Mutating a nanobody against a fructose phosphotransferase

The target is protein-N(pi)-phosphohistidine--D-fructose phosphotransferase, or possibly one domain of it: MNIVGVTSCIAGLAHTPMAAKSLEKEGRKLGHQVHIEQQGAMGMIDKLTPQHIAEADFVLIAADRSIEEEERFAGKTVIRVKISQCVGHAAEVIAKCVAAVEARRNP

The starting binder is a nanobody, numbered sequentially rather than by an antibody scheme: EVQLVESGGGLVQAGGSLRLFCAASGFTVSDYYMAWLRQAPGKRREWVALITEDGRTGYADSVKDRFTISRDNAKNTVSLQMNSLKPEDTAIYFCARLNKGRFDLWGQGTQVTVSS

The site is mostly helical. One stretch of the target supplies Glu26, Lys29 and Leu30, followed by a loop, and another runs from Ala91 to Arg104. The nanobody meets them with its three binding loops, CDR1 to CDR3, and part of its framework.

All structures and outcomes here come from a model, so they are plausible predictions that no measurement has checked. Each trial mutates the working design, the best binder so far, and is compared with it.

1. What happens with Tyr33→Phe in CDR1 and Phe103→Ile in CDR3? The predicted effect is strongly negative, and the model finds no reliable pose. Tyr33 hydrogen-bonds to target Glu26, while Phe103 rests on target Val98, Ala99 and Glu102. The mutations remove a hydroxyl from one and a broad ring from the other, and either loss could matter.

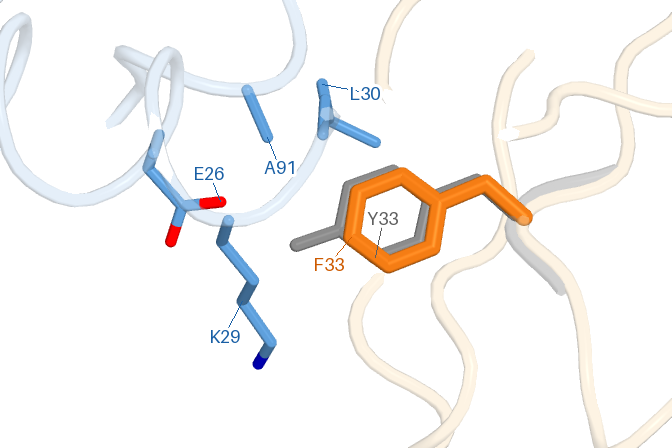
Tyr33→Phe laid onto the working design's pose near target Glu26, Lys29 and Leu30, with the old side chain gray, the new one orange and target residues blue. These views use one predicted model apiece and draw its polar contacts as dashes; the text follows the consensus of the predictions, so the two can differ.

2. How does the binder take Leu50→Pro in CDR2, with Gly101→Val and Arg102→Leu in CDR3? The predicted effect is strongly negative. Leu50 lies against target Ala91 and Ala95, Gly101 makes a backbone hydrogen bond with target Leu30, and Arg102 only grazes the target. No dependable pose remains, perhaps because proline and valine restrict the backbone.

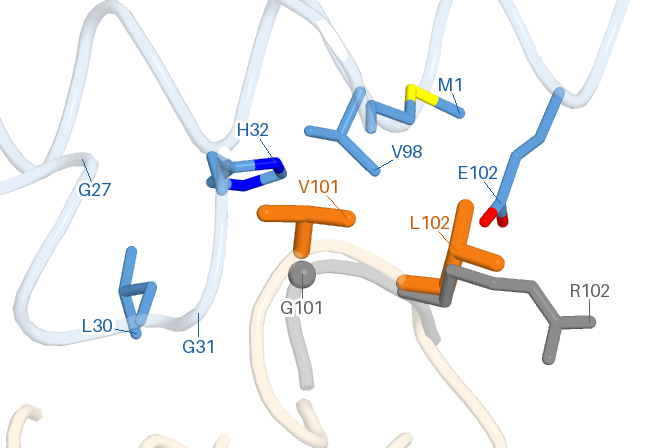
Gly101→Val and Arg102→Leu laid onto the working design's pose, near target Leu30, Val98 and Glu102.

3. What about Leu50→His, together with Leu98→Phe and Lys100→Arg in CDR3? The set has a strongly negative predicted effect, leaving the pose uncertain. Leu50 and Leu98 make nonpolar contacts, the latter with target Leu30, and rigid rings may fit poorly in their place. Lys100 only skims target Leu30 and Gly31.

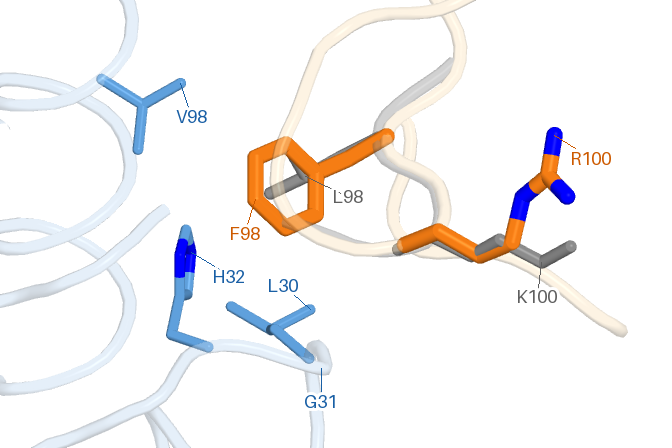
Leu98→Phe and Lys100→Arg laid onto the working design's pose, near target Leu30, Gly31 and Val98.

4. What does Tyr59→His in CDR2 do alone? Its predicted effect is negative. Histidine keeps the backbone hydrogen bond to target Glu92, and binder Asp61 gains a hydrogen bond to target Gln85, so the contacts do not explain the decline.

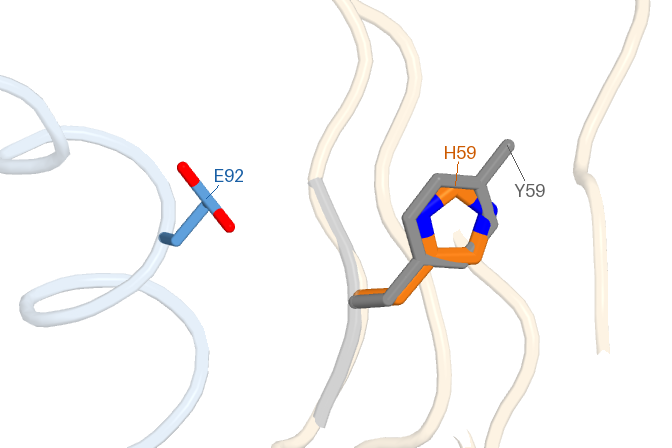
Tyr59→His beside target Glu92.

5. And Leu50→Phe by itself? Here the predicted effect is strongly negative, with no convincing pose. Leucine sits against target Ala91 and Ala95, whose small side chains let it come close to the helix. Phenylalanine is also hydrophobic, so shape is the likelier problem.

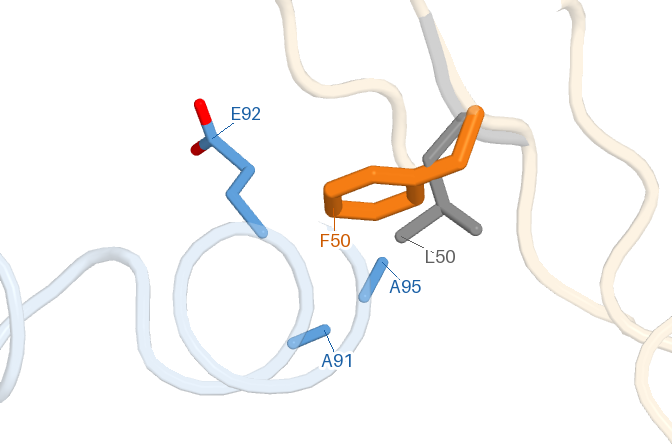
Leu50→Phe laid onto the working design's pose, near target Ala91, Glu92 and Ala95.

6. Where do Tyr33→Asp and Lys100→Leu lead? They lead to a strongly negative predicted effect and an unsettled pose. Aspartate gives up the ring that covers target Lys29 and Leu30, and brings a negative charge near target Glu26. That seems costlier than changing the peripheral Lys100, though the trial cannot separate them.

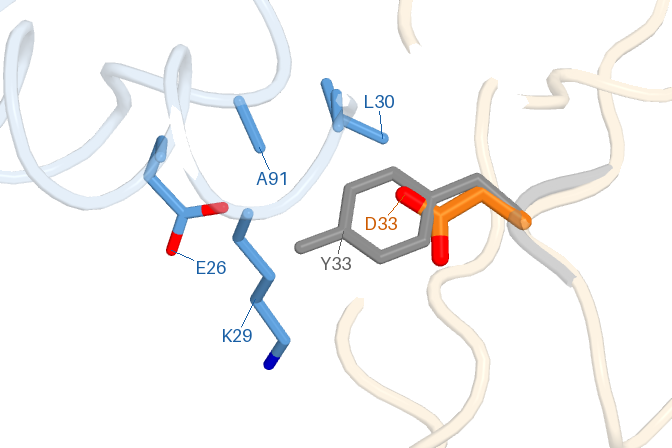
Tyr33→Asp laid onto the working design's pose, near target Glu26, Lys29 and Leu30.

7. How do Tyr33→Lys, Leu98→Ile and Arg102→His fare? The predicted effect is strongly negative, and the binder cannot be placed reliably. Lysine could in principle pair with target Glu26, but it lacks tyrosine's flat face and might repel target Lys29. Isoleucine also reshapes the side chain touching target Leu30, so the cause stays open.

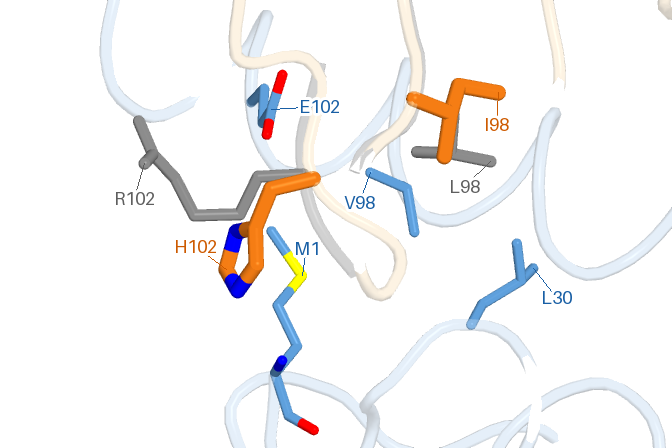
Arg102→His and Leu98→Ile laid onto the working design's pose, near target Leu30, Val98 and Glu102.

8. What follows from Tyr33→Gly, Arg56→Gln in CDR2, and Arg102→Trp? A strongly negative effect is predicted, without a trustworthy pose. Target Glu26 stands to lose both its hydrogen bond from Tyr33 and its salt bridge with Arg56. Tryptophan also adds bulk where arginine makes little contact.

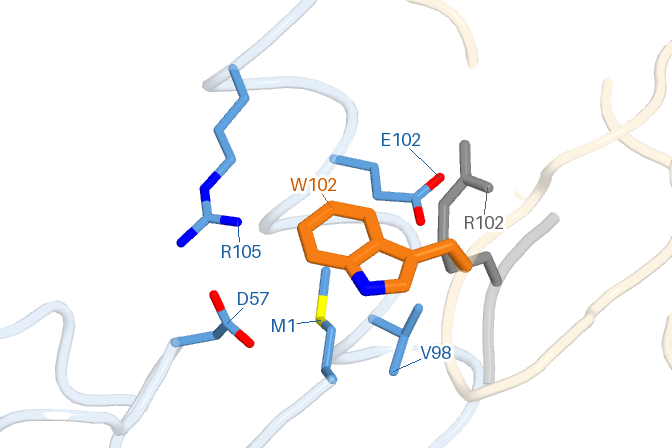
Arg102→Trp with target Met1, Val98, Glu102 and Arg105.

9. What if Leu50→Phe is combined with Glu53→Ser and Arg56→Gly, all in CDR2? The predicted effect is strongly negative, and no firm pose emerges. The binder gives up the side chains behind two salt bridges, Glu53 to target Lys29 and Arg56 to target Glu26. Since Leu50→Phe alone is already damaging, this says little about what those bridges are worth.

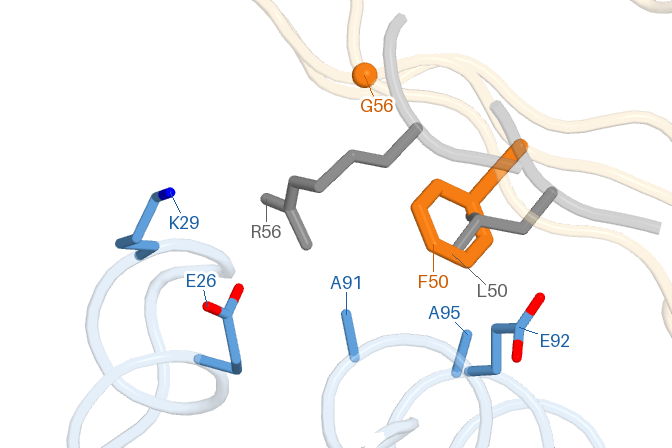
Leu50→Phe and Arg56→Gly with target Glu26, Lys29, Ala91 and Ala95.

10. How does Tyr33→Gly do when paired with Lys100→Ile? The pair's predicted effect is strongly negative, with the pose in doubt. Arg56 is retained this time, but glycine has no side chain to reach target Glu26 or cover target Leu30. That loss is a plausible cause, although isoleucine may contribute.

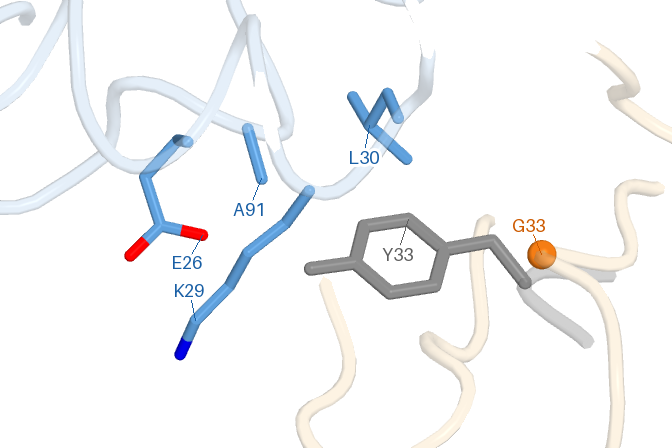
Tyr33→Gly with target Glu26, Lys29, Leu30 and Ala91.

11. What comes of Arg56→Ser, Gly101→Glu and Arg102→Lys? The model predicts a strongly negative effect and offers no secure pose. Serine cannot replace the salt bridge to target Glu26, and glutamate adds a charged side chain where the binder's backbone approaches target Leu30. Either seems more disruptive than exchanging arginine for lysine.

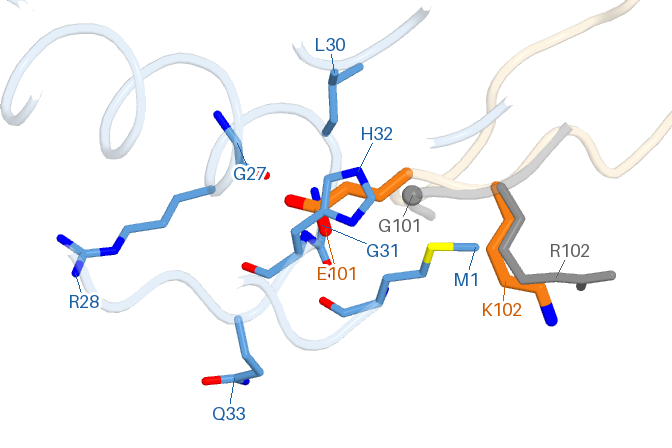
Gly101→Glu and Arg102→Lys laid onto the working design's pose, near target Leu30, Gly31 and His32.

12. What is the result of Tyr33→Leu with Gly101→Leu? The predicted effect is strongly negative, again without a reliable pose. Leucine at binder position 33 cannot hydrogen-bond to target Glu26, and at 101 it may crowd the backbone contact with target Leu30. Every replacement of Gly101 has fared badly, though always alongside other mutations.

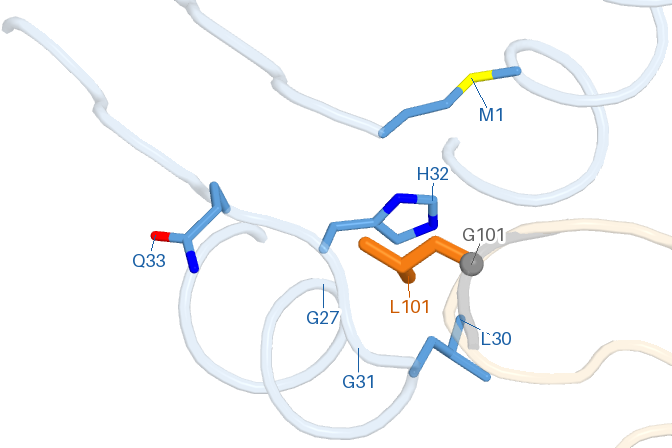
Gly101→Leu laid onto the working design's pose, near target Leu30, Gly31 and His32.

13. What happens when Tyr59→His joins Leu98→Met and Phe103→Tyr? The predicted effect is positive, and all three enter the working design. Flexible Met98 keeps the contact with target Leu30 and also reaches target Ala95 and Val98. Tyr103 still covers target Val98 and Ala99, and trades a backbone hydrogen bond to target Glu102 for a hydrogen bond to the backbone of target Ala95. His59 now only brushes target Glu92. Given trial 4, the CDR3 mutations are the likelier source of the gain, but neither is tested alone.

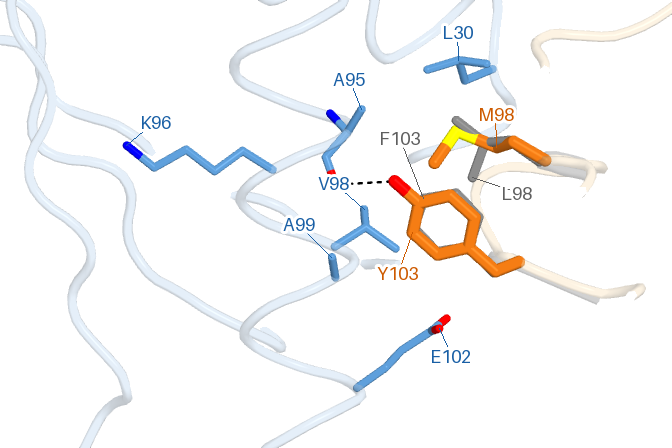
Phe103→Tyr and Leu98→Met with target Leu30, Ala95, Val98 and Ala99.

14. How does this working design respond to Tyr33→Met? The effect is predicted to be negative. Methionine still touches target Leu30 but loses the hydrogen bond to target Glu26. Binder Leu50 also loses contact with target Ala91 and Ala95, and the salt bridge from Glu53 to target Lys29 disappears, although His59 regains its backbone bond to target Glu92. Tyrosine therefore seems to position its neighbours as well as make its own contacts.

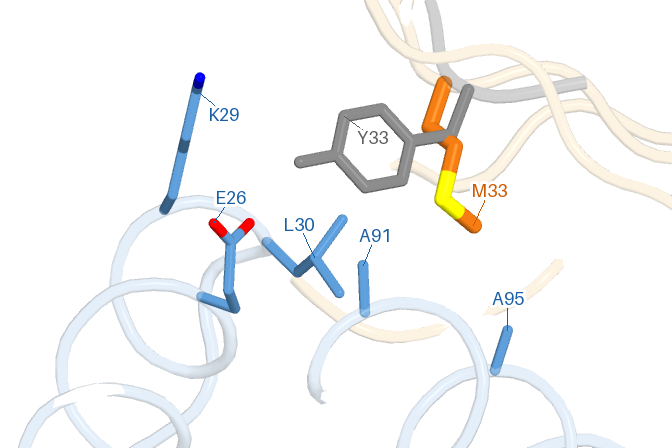
Tyr33→Met with target Glu26, Lys29, Leu30 and Ala91.

15. What does Gly58→Lys in CDR2 bring? It brings a strongly negative predicted effect and no credible pose. Glycine lies just within reach of target Glu92, so a lysine might seem well placed for a salt bridge. There may be too little room for it, or the binder's backbone may need glycine here.

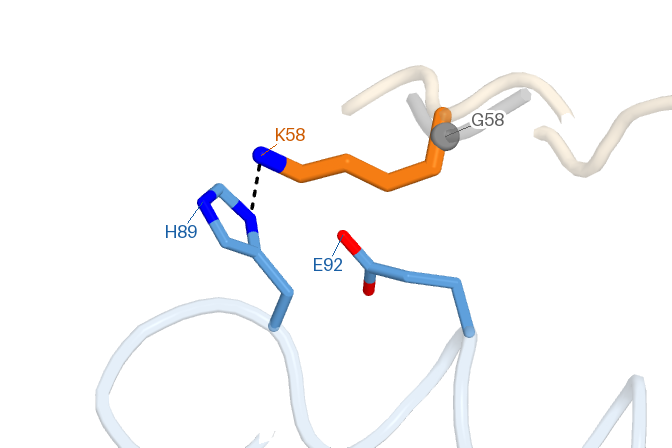
Gly58→Lys laid onto the working design's pose, near target His89 and Glu92.

16. What about Glu53→Asp and Thr57→Pro, both in CDR2? Their predicted effect is positive, and both are carried forward. The shorter Asp53 keeps the salt bridge with target Lys29, while Pro57 makes no lasting contact where threonine grazed target Glu92. Binder Tyr33 gains contact with target Lys29, and Leu50 loses contact with target Ala95. A shorter acid and a stiffer backbone may steady CDR2, but neither mutation can be credited separately.

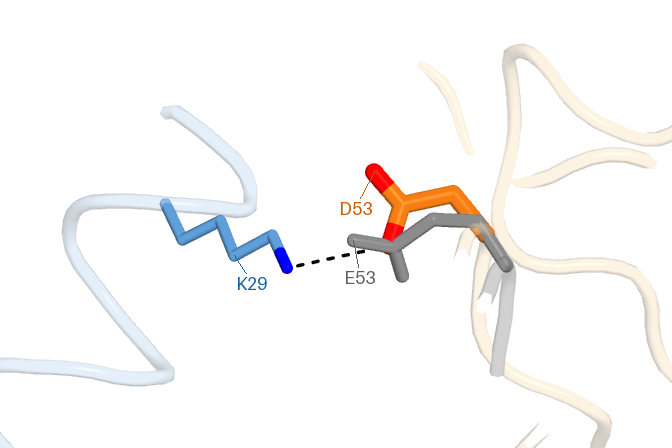
Glu53→Asp beside target Lys29.

17. What does Arg102→Gly do on its own? The predicted effect is strongly positive, and the mutation is kept. In the working design, binder Arg102 sits near target Arg105, a like charge. Glycine removes that pairing and only lightly touches target Leu30, His32, Val98 and Glu102, while neighbouring Gly101 gains a backbone hydrogen bond with target Met1. Binder Arg56 is no longer close to the like charge of target Lys29, and a hydrogen bond from Asp61 to target Gln85 is lost. Less repulsion and less bulk probably let CDR3 settle closer. The earlier replacements at 102 all keep a sizeable side chain and come with other mutations, so they cannot tell these explanations apart.

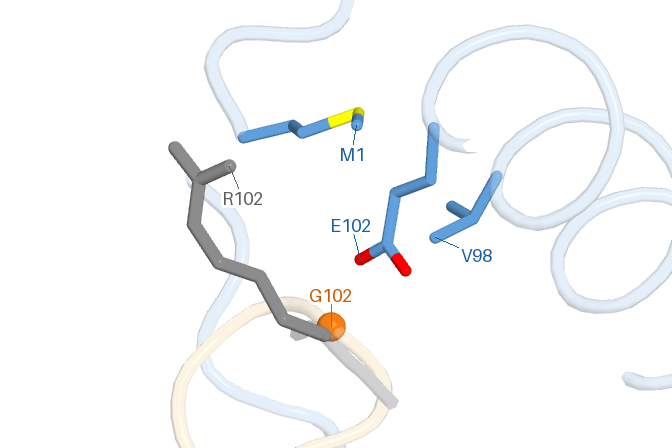
Arg102→Gly with target Met1, Val98 and Glu102.

The best design overall carries Glu53→Asp, Thr57→Pro, Tyr59→His, Leu98→Met, Arg102→Gly and Phe103→Tyr. It is predicted to be far better than the start, with a confidently modelled interface: EVQLVESGGGLVQAGGSLRLFCAASGFTVSDYYMAWLRQAPGKRREWVALITDDGRPGHADSVKDRFTISRDNAKNTVSLQMNSLKPEDTAIYFCARMNKGGYDLWGQGTQVTVSS

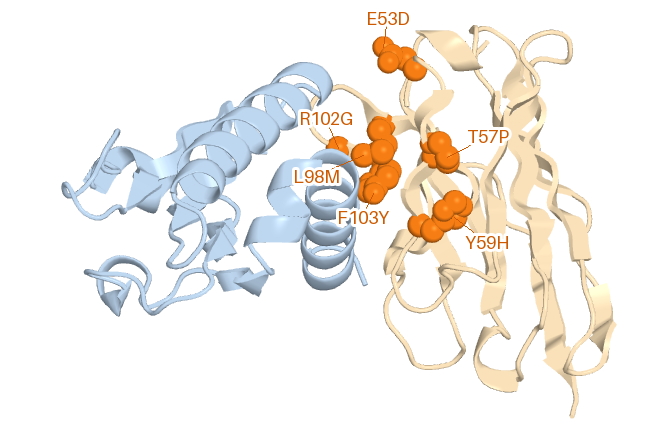
The whole final complex, with the target pale blue, the binder pale orange and side chains that differ from the start as orange spheres.

What does this target want from a binder? Around target Glu26, Lys29 and Leu30, the predictions favor tyrosine at binder position 33, which offers both a hydrogen bond and a packing surface. They pair it with complementary charges, Arg56 for target Glu26 and Asp53 for target Lys29.

Along the other helical stretch, they favor nonpolar side chains of the right shape. Leu50 fits against target Ala91 and Glu92, and the unchanged framework Trp47 covers target Glu92, Ala95 and Lys96. Met98 spans target Leu30 and Ala95, while Tyr103 lies on target Val98 and Ala99 and hydrogen-bonds to the backbone of target Ala95. In CDR3, the predictions also favor glycine at 101 and 102, with Gly101 bonding backbone to backbone with target Met1 and Leu30.

The clearest things to avoid, on the evidence of single mutations, are phenylalanine at binder position 50, lysine at 58, methionine in place of Tyr33, and arginine at 102 near target Arg105. His59 is carried along but is unfavorable when tried alone, so the predictions give no reason to seek it out.